# Side-chain substitutions in a minibinder against an AraC family regulator

The target is an AraC family transcriptional regulator, possibly a single domain of it. Its binding site spans helices, strands and loops, and mixes aromatic and aliphatic side chains with several acidic ones.

Target sequence: MTDIQIAEHSEQATAAVRAQVPMAELADFFSQAFSDVMAALQEQGVQPVGPPFGKYYGQPGALVDVEAGFPVPGVIAPDGNVVPGSLPAGRIVEATHTGSFDTLANTYADIENFFSENKLKPSEVMWENYLADPETEQSPEHARTQICWPVD

Starting minibinder, 69 residues: SEWLELSDESLLNLSEEERKRLMRLFGDVLIDPDSPRRVKKKAVKYMRVLMKRAGVNVHFGFPLYFALR

In silico complex, binder last:
């Protein structure tokens, strides 16, 4: 049983790269985007204030409309493809998943049932926070992903 | 399909060109509505193995979940 909760969030400033990316290229996109954002933040003397994220706009298809980056303390200056943005304020449905993709699909299904059971209208925009420990070489089976889904 | 019989060991020894070719193959499986769900699940499994090998520590889920719904 997934532990799902609603939390009230304030708006969170971000530095990120947004693109429409074929599914096959998402992994390389994320790697390049995170590298570009970190370089831009270092040049501006800015440190991230939380984990890297992937923010998704609309339904995925042949192309995925995705924004990859880091939360930051305030508005950054644009640097090439790295632009200022935000994670929206408001009521956010949160769930944290640990483990393989097989169980991640169950977590998403539980969230959709939670929306239905509580008559919540999910946003067309949502994000995942990638909770990685960079000092350990843990298997993907121990990866943690926080799913954040705004609702009305 | 012959890729359904791949081993984890064969995925560790790929050139960069072959890695990108397989990622494209798996992505095409996922976006094809006629792909059986079990084949899509196998494609996701192999994509994640290839991502780990490349040192990509990103566990994006939403697009993969949507492809499997």
């Amino acid at each position: 049983m997934t532990d799902i909760q609603i939390a009230e969030h304030s708006e969170q400033a971000t530095a990120a790269v947004r693109a429409q990316v074929p599914m096959a290229e998402l992994a390389d996109f994320f790697s390049q985007a995170f590298s570009d954002v970190m370089a831009a933040l270092q040049e501006q003397g800015v440190q991230p204030v939380g984990p890297p994220f992937g923010k998704y706009y609309g339904q995925p298809g042949a192309l995925v409309d995705v924004e990859a980056g880091f939360p930051v303390p305030g508005v950054i200056a644009p640097d090439g493809n790295v632009v200022p943005g935000s994670l929206p304020a408001g009521r956010i449905v949160e769930a944290t998943h640990t483990g393989s993709f097989d169980t991640l699909a169950n977590t998403y299904a539980d969230i959709e049932n939670f929306f239905s059971e509580n008559k919540l209208k999910p946003s067309e925009v949502m994000w995942e926070n990638y909770l990685a420990d960079p000092e350990t070489e843990q298997s993907p089976e121990h990866a943690r992903t926080q799913i954040c889904w705004p609702v009305d | 399909s012959e890729w359904l019989e791949l081993s984890d060991e064969s995925l560790l020894n790929l050139s960069e060109e072959e890695r990108k070719r397989l990622m494209r193959l798996f992505g095409d499986v996922l976006i094809d509505p006629d792909s059986p769900r079990r084949v899509k699940k196998k494609a996701v499994k192999y994509m994640r193995v290839l991502m780990k090998r490349a040192g990509v520590n990103v566990h994006f889920g939403f697009p993969l979940y949507f492809a499997l719904r």

All structures and outcomes here come from computation, so they are plausible predictions that no experiment has checked. Each design is built from and compared with the working design, the best one up to that point.

## G27A

Binder G27, in helix 2, only grazes target A24. With alanine there, predicted affinity is higher, and this becomes the working design. The new methyl group rests against target M23 and A24. It probably fills a small gap, and alanine also favors a helix more than glycine does.

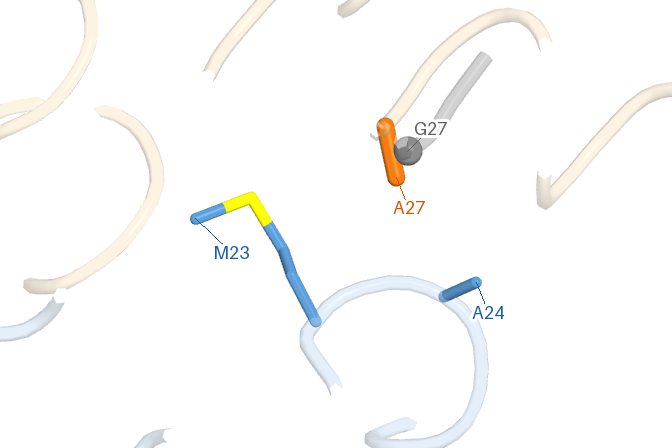
G27A beside target M23 and A24, with the old residue gray, the new one orange and target residues blue. Throughout, dashed lines are the polar contacts of just the one model drawn; only those that persist from model to model count as bonds in the text.

## V44I/V58I

Binder V44 in helix 3 touches target F101, while loop residue V58 meets target F30, F34 and Y130. The design is expected to be a stronger binder, and both substitutions are kept. Each isoleucine retains the same partners, so extra bulk may fit these aromatic surfaces more snugly, though either position could be responsible.

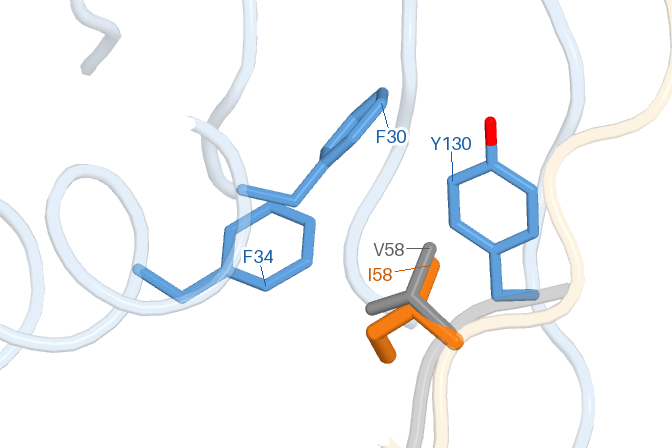
V58I with target F30, F34 and Y130.

## K41H/F62I/R69H

Binder K41 has no persistent contact, and R69 forms a salt bridge with target E112. Binder F62, in helix 4, sits among target Y56, P60, Y108, M126 and W149, with a backbone hydrogen bond to E128. Predicted affinity is much lower, and the design is dropped. H41 gains a hydrogen bond to target D102, but the salt bridge disappears and I62 misses target P60. Losing the ring, the charge pair or both may explain the decline.

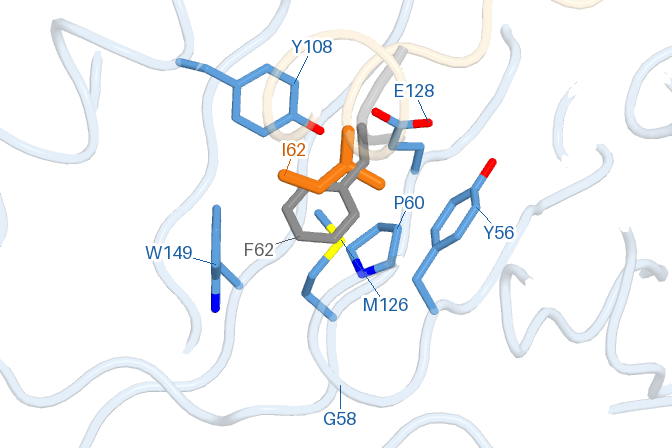
F62I among target Y56, P60, Y108, M126 and W149.

## M51K/F62L

Binder M51 in helix 3 lies against target A27, and binder F62 occupies its largely aromatic pocket. The pair is predicted to destabilize the complex and is set aside. K51 only brushes the target, while L62 keeps phenylalanine's partners. Lysine may suit the nonpolar patch poorly, or leucine may fill the pocket less fully.

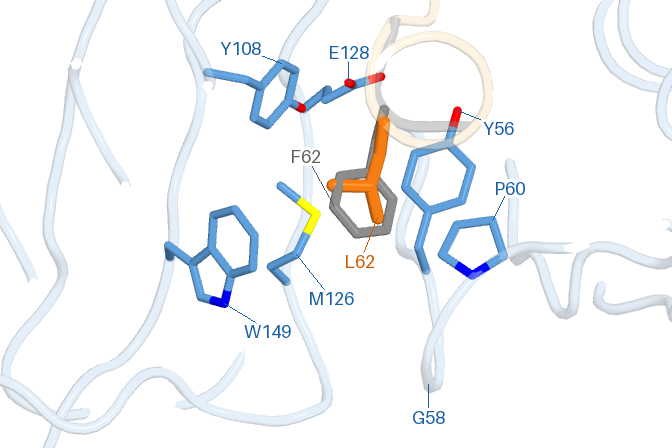
F62L among target Y56, P60, Y108, M126 and W149.

## F60L/F66M

Binder loop residue F60 contacts target L26, A27, F30 and Y130, and binder F66 in helix 4 covers target Q59 and P60. Predicted affinity is essentially unchanged, so the working design stands. L60 keeps all but Y130, and M66 keeps P60, suggesting that other hydrophobic side chains can serve here.

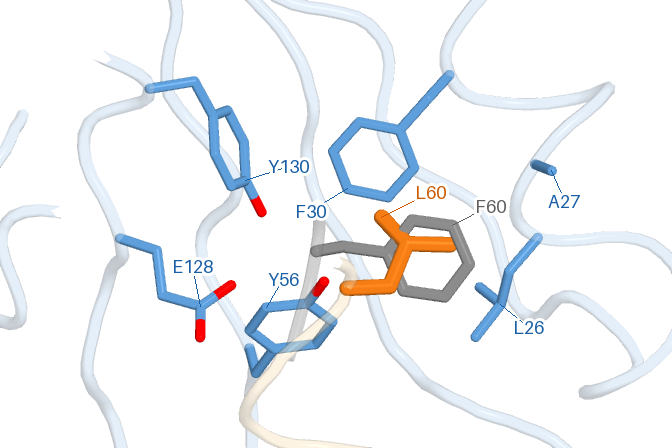
F60L near target L26, A27, F30 and Y130.

## L64F/L68H

In binder helix 4, L64 leans on target F101, and L68 lightly touches target F101 and A105. This design is expected to be a much weaker binder and is discarded. F64 reaches target M23 as well as F101, whereas H68 has no lasting partner. These contacts do not explain so large a loss.

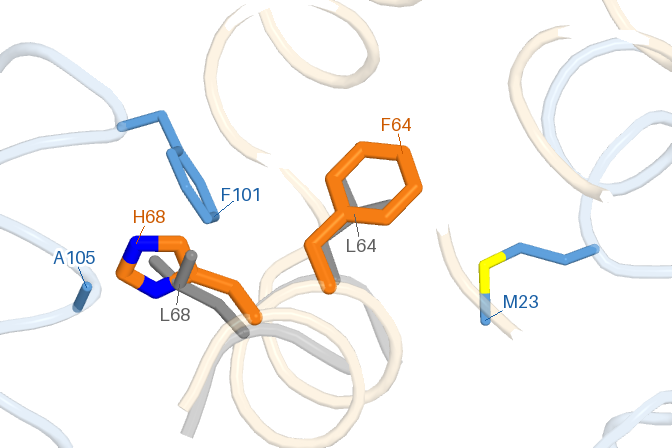
L64F/L68H with target M23, F101 and A105.

## K52R

Binder K52, in helix 3, donates a hydrogen bond to the backbone of target Q138. Arginine leaves predicted affinity about level and is not adopted. It lies against target P140 instead, perhaps trading one modest interaction for another.

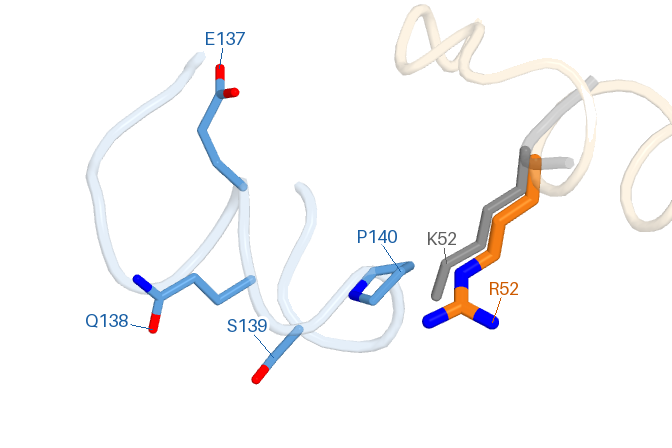
K52R beside target Q138, S139 and P140.

## K41N/R48W/K52Y

Along binder helix 3, K41 is unengaged, R48 rests on target F101, and K52 bonds to the target Q138 backbone. Predicted affinity falls, and none of these substitutions is retained. N41 stays free, but W48 spreads over target S100, F101, L104, P140 and A143, and Y52 keeps the hydrogen bond while adding packing. The wider contact does not account for the result; removing positive charges against an acidic target might.

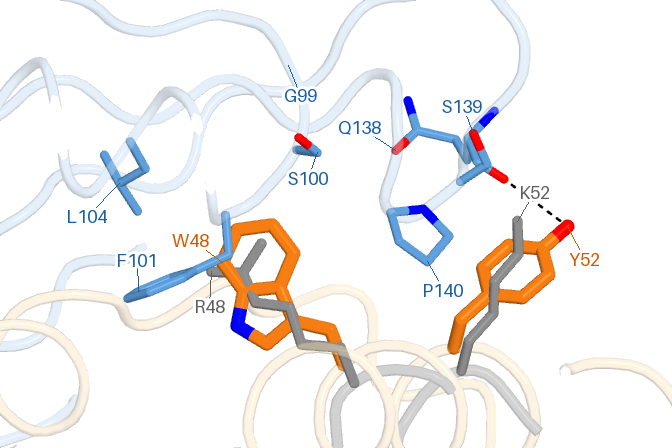
R48W/K52Y with target F101, L104, Q138 and P140.

## H59V/F62M/F66R

Binder loop residue H59 touches target A143, while binder F62 fills its pocket and F66 covers target Q59 and P60. The combination is predicted to destabilize the complex and is not kept. V59 makes a backbone hydrogen bond to target T145, and R66 bonds to target Q59, but binder M62 and P63 both lack contact with target P60. Looser pocket packing may outweigh the new bonds.

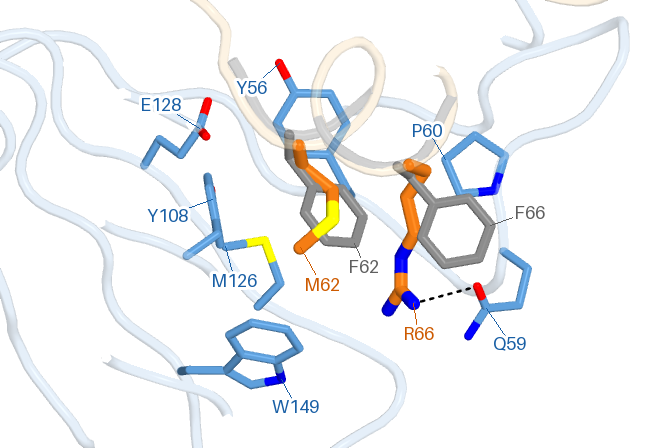
F62M/F66R with target Y56, Q59, P60, Y108 and W149.

## I44V/F62W/F66L

Binder I44 contacts target F101, and binder F62 and F66 share target P60 at the pocket. A far weaker binder is expected, so the working design stays. V44 still meets F101 and L66 still meets P60, but binder W62 and P63 lose that proline. Tryptophan may be too bulky, although the other substitutions could contribute.

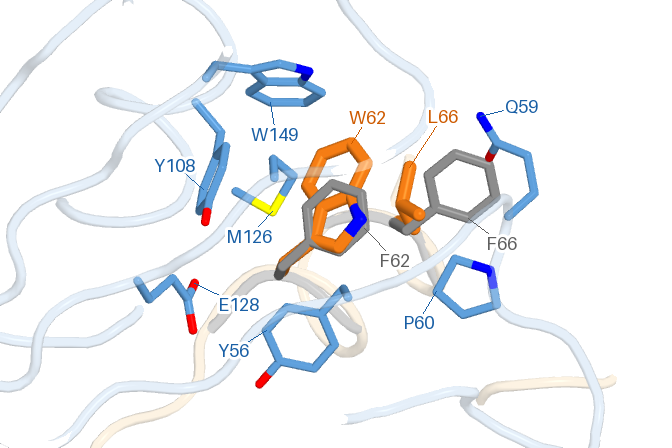
F62W/F66L with target Y56, Q59, P60, Y108 and W149.

## I31W/F66Q

Binder I31 in helix 2 touches target A62, and binder F66 lies over target Q59 and P60. Predicted affinity is lower, and the pair is dropped. W31 reaches target M23, P60 and G61, hydrogen bonding to the glycine's backbone, while Q66 keeps only P60. Binder L30 loses target M23, hinting that the large indole disturbs neighboring packing.

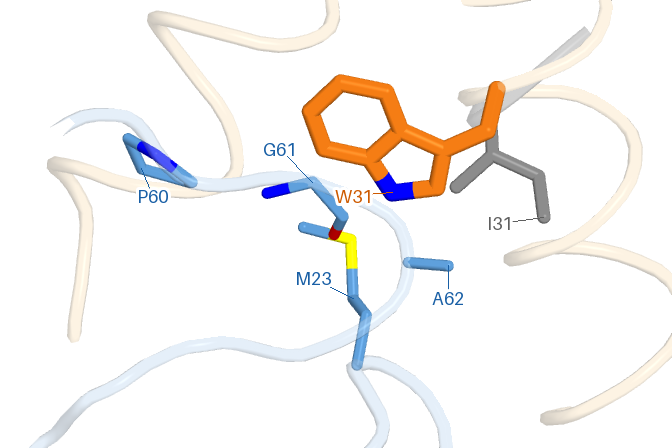
I31W near target M23, P60, G61 and A62.

## F60E/R69I

Binder F60 sits against target L26, A27, F30 and Y130, and binder R69 pairs with target E112. These substitutions are predicted to destabilize the complex severely and are discarded. E60 retains only F30, and I69 scarcely reaches E112. Since leucine was tolerated at 60, a charge in this nonpolar patch is a likely cost, alongside the lost salt bridge.

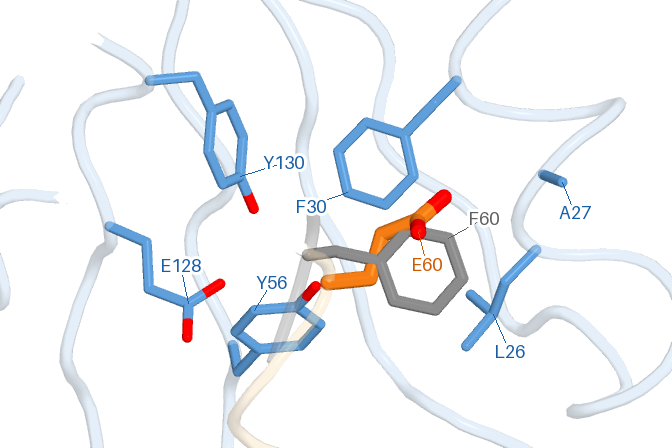
F60E near target L26, A27, F30 and Y130.

## P63V

Binder P63, early in helix 4, contacts target L26, Y56, P60 and V64. Predicted affinity hardly moves, and the working design is unchanged. Valine adds target M23, but the backbone hydrogen bond from binder G61 to target E128 is lost, so gains and losses may cancel.

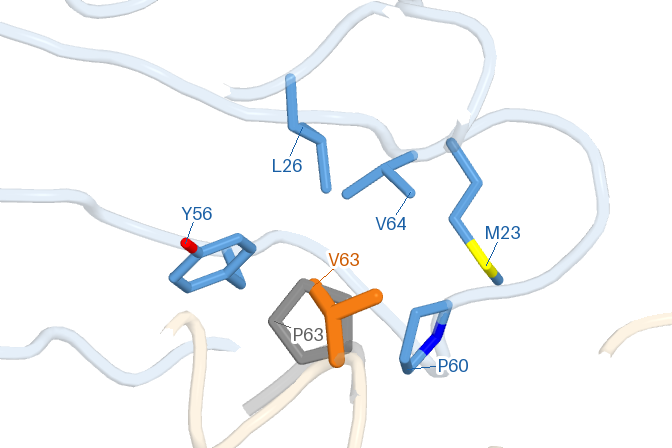
P63V among target M23, L26, Y56, P60 and V64.

## F66R

Binder F66, on target Q59 and P60, now changes alone. The design is expected to bind about equally well and is not carried forward. Arginine hydrogen bonds to Q59 and still lies against P60, probably replacing what the ring supplied. This points toward H59V or F62M as the liability in H59V/F62M/F66R.

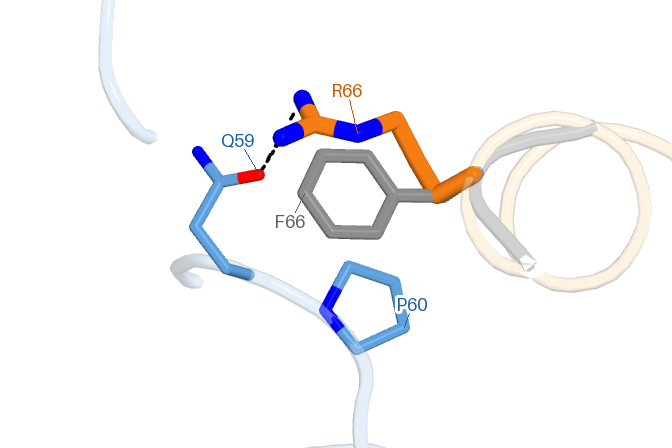
F66R beside target Q59 and P60.

## H59D/P63V/L64Y

Binder H59 touches target A143, binder P63 meets target L26, Y56, P60 and V64, and binder L64 leans on target F101. Together the substitutions are predicted to stabilize the complex, giving a new working design. V63 adds target M23, D59 only skims the surface, and Y64 has no persistent partner, while binder K45 now reaches target F101. P63V alone was neutral, so the gain presumably involves H59D or L64Y, but the contacts offer no clear mechanism.

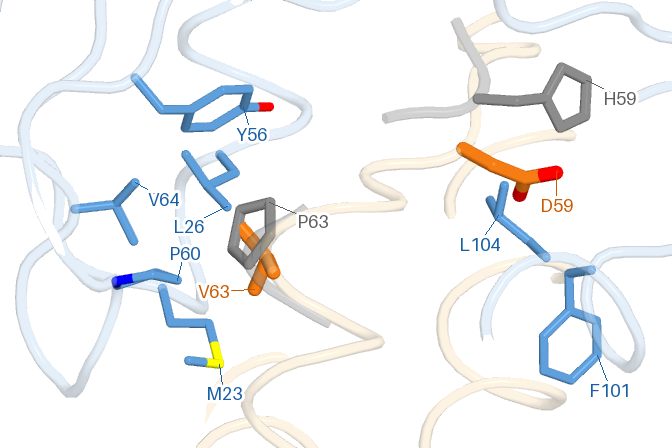
P63V/H59D with target M23, L26, Y56, P60, F101 and L104.

## S35T/K45R

Binder loop residue S35 has no regular partner, and K45 in helix 3 rests on target F101. Predicted affinity is about the same, and neither substitution is kept. T35 remains unengaged and R45 holds the F101 contact, consistent with conservative changes.

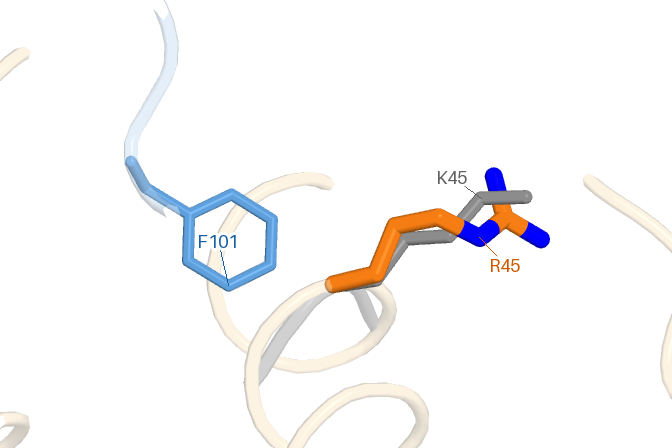
K45R beside target F101.

## G27A/V44I/V58I/H59D/P63V/L64Y

The best design overall carries these substitutions. It is expected to be a much stronger binder than the start, and its interface is modelled with confidence.

Final sequence: SEWLELSDESLLNLSEEERKRLMRLFADVLIDPDSPRRVKKKAIKYMRVLMKRAGVNIDFGFVYYFALR

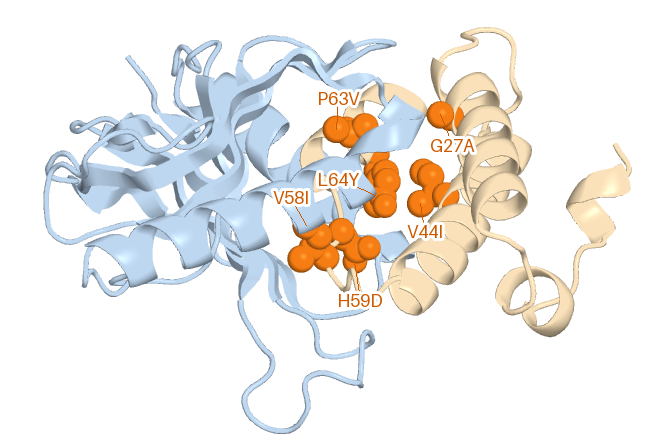
The final complex, with the target pale blue, the binder pale orange and side chains that differ from the start as orange spheres.

## What this target wants from a binder

The predictions favor a hydrophobic core built on binder positions 58, 60, 62 and 63. Isoleucine at 58 and phenylalanine or leucine at 60 suit the patch around target F30, while proline or valine fits at 63. Phenylalanine is the safest choice at 62, facing target Y56, Y108, M126 and W149: every design replacing it has lower predicted affinity, though none changes it alone. Backbone hydrogen bonds from binder G61 and F62 to target E128 accompany this core, and binder Y65 lies against target Y108.

Around the core, the predictions favor alanine at binder 27 against target M23 and A24, and isoleucine at 44 against target F101, the latter introduced together with I58. Binder D59, V63 and Y64 are supported as a set, and positions 52 and 66 accept arginine.

The changes to avoid, each seen only in combination, are a charge at binder 51 or 60, tryptophan at 31 or 48, L64F with L68H, and removal of R69, although its salt bridge is not among the final contacts. Added bulk and extra contacts do not reliably raise predicted affinity here.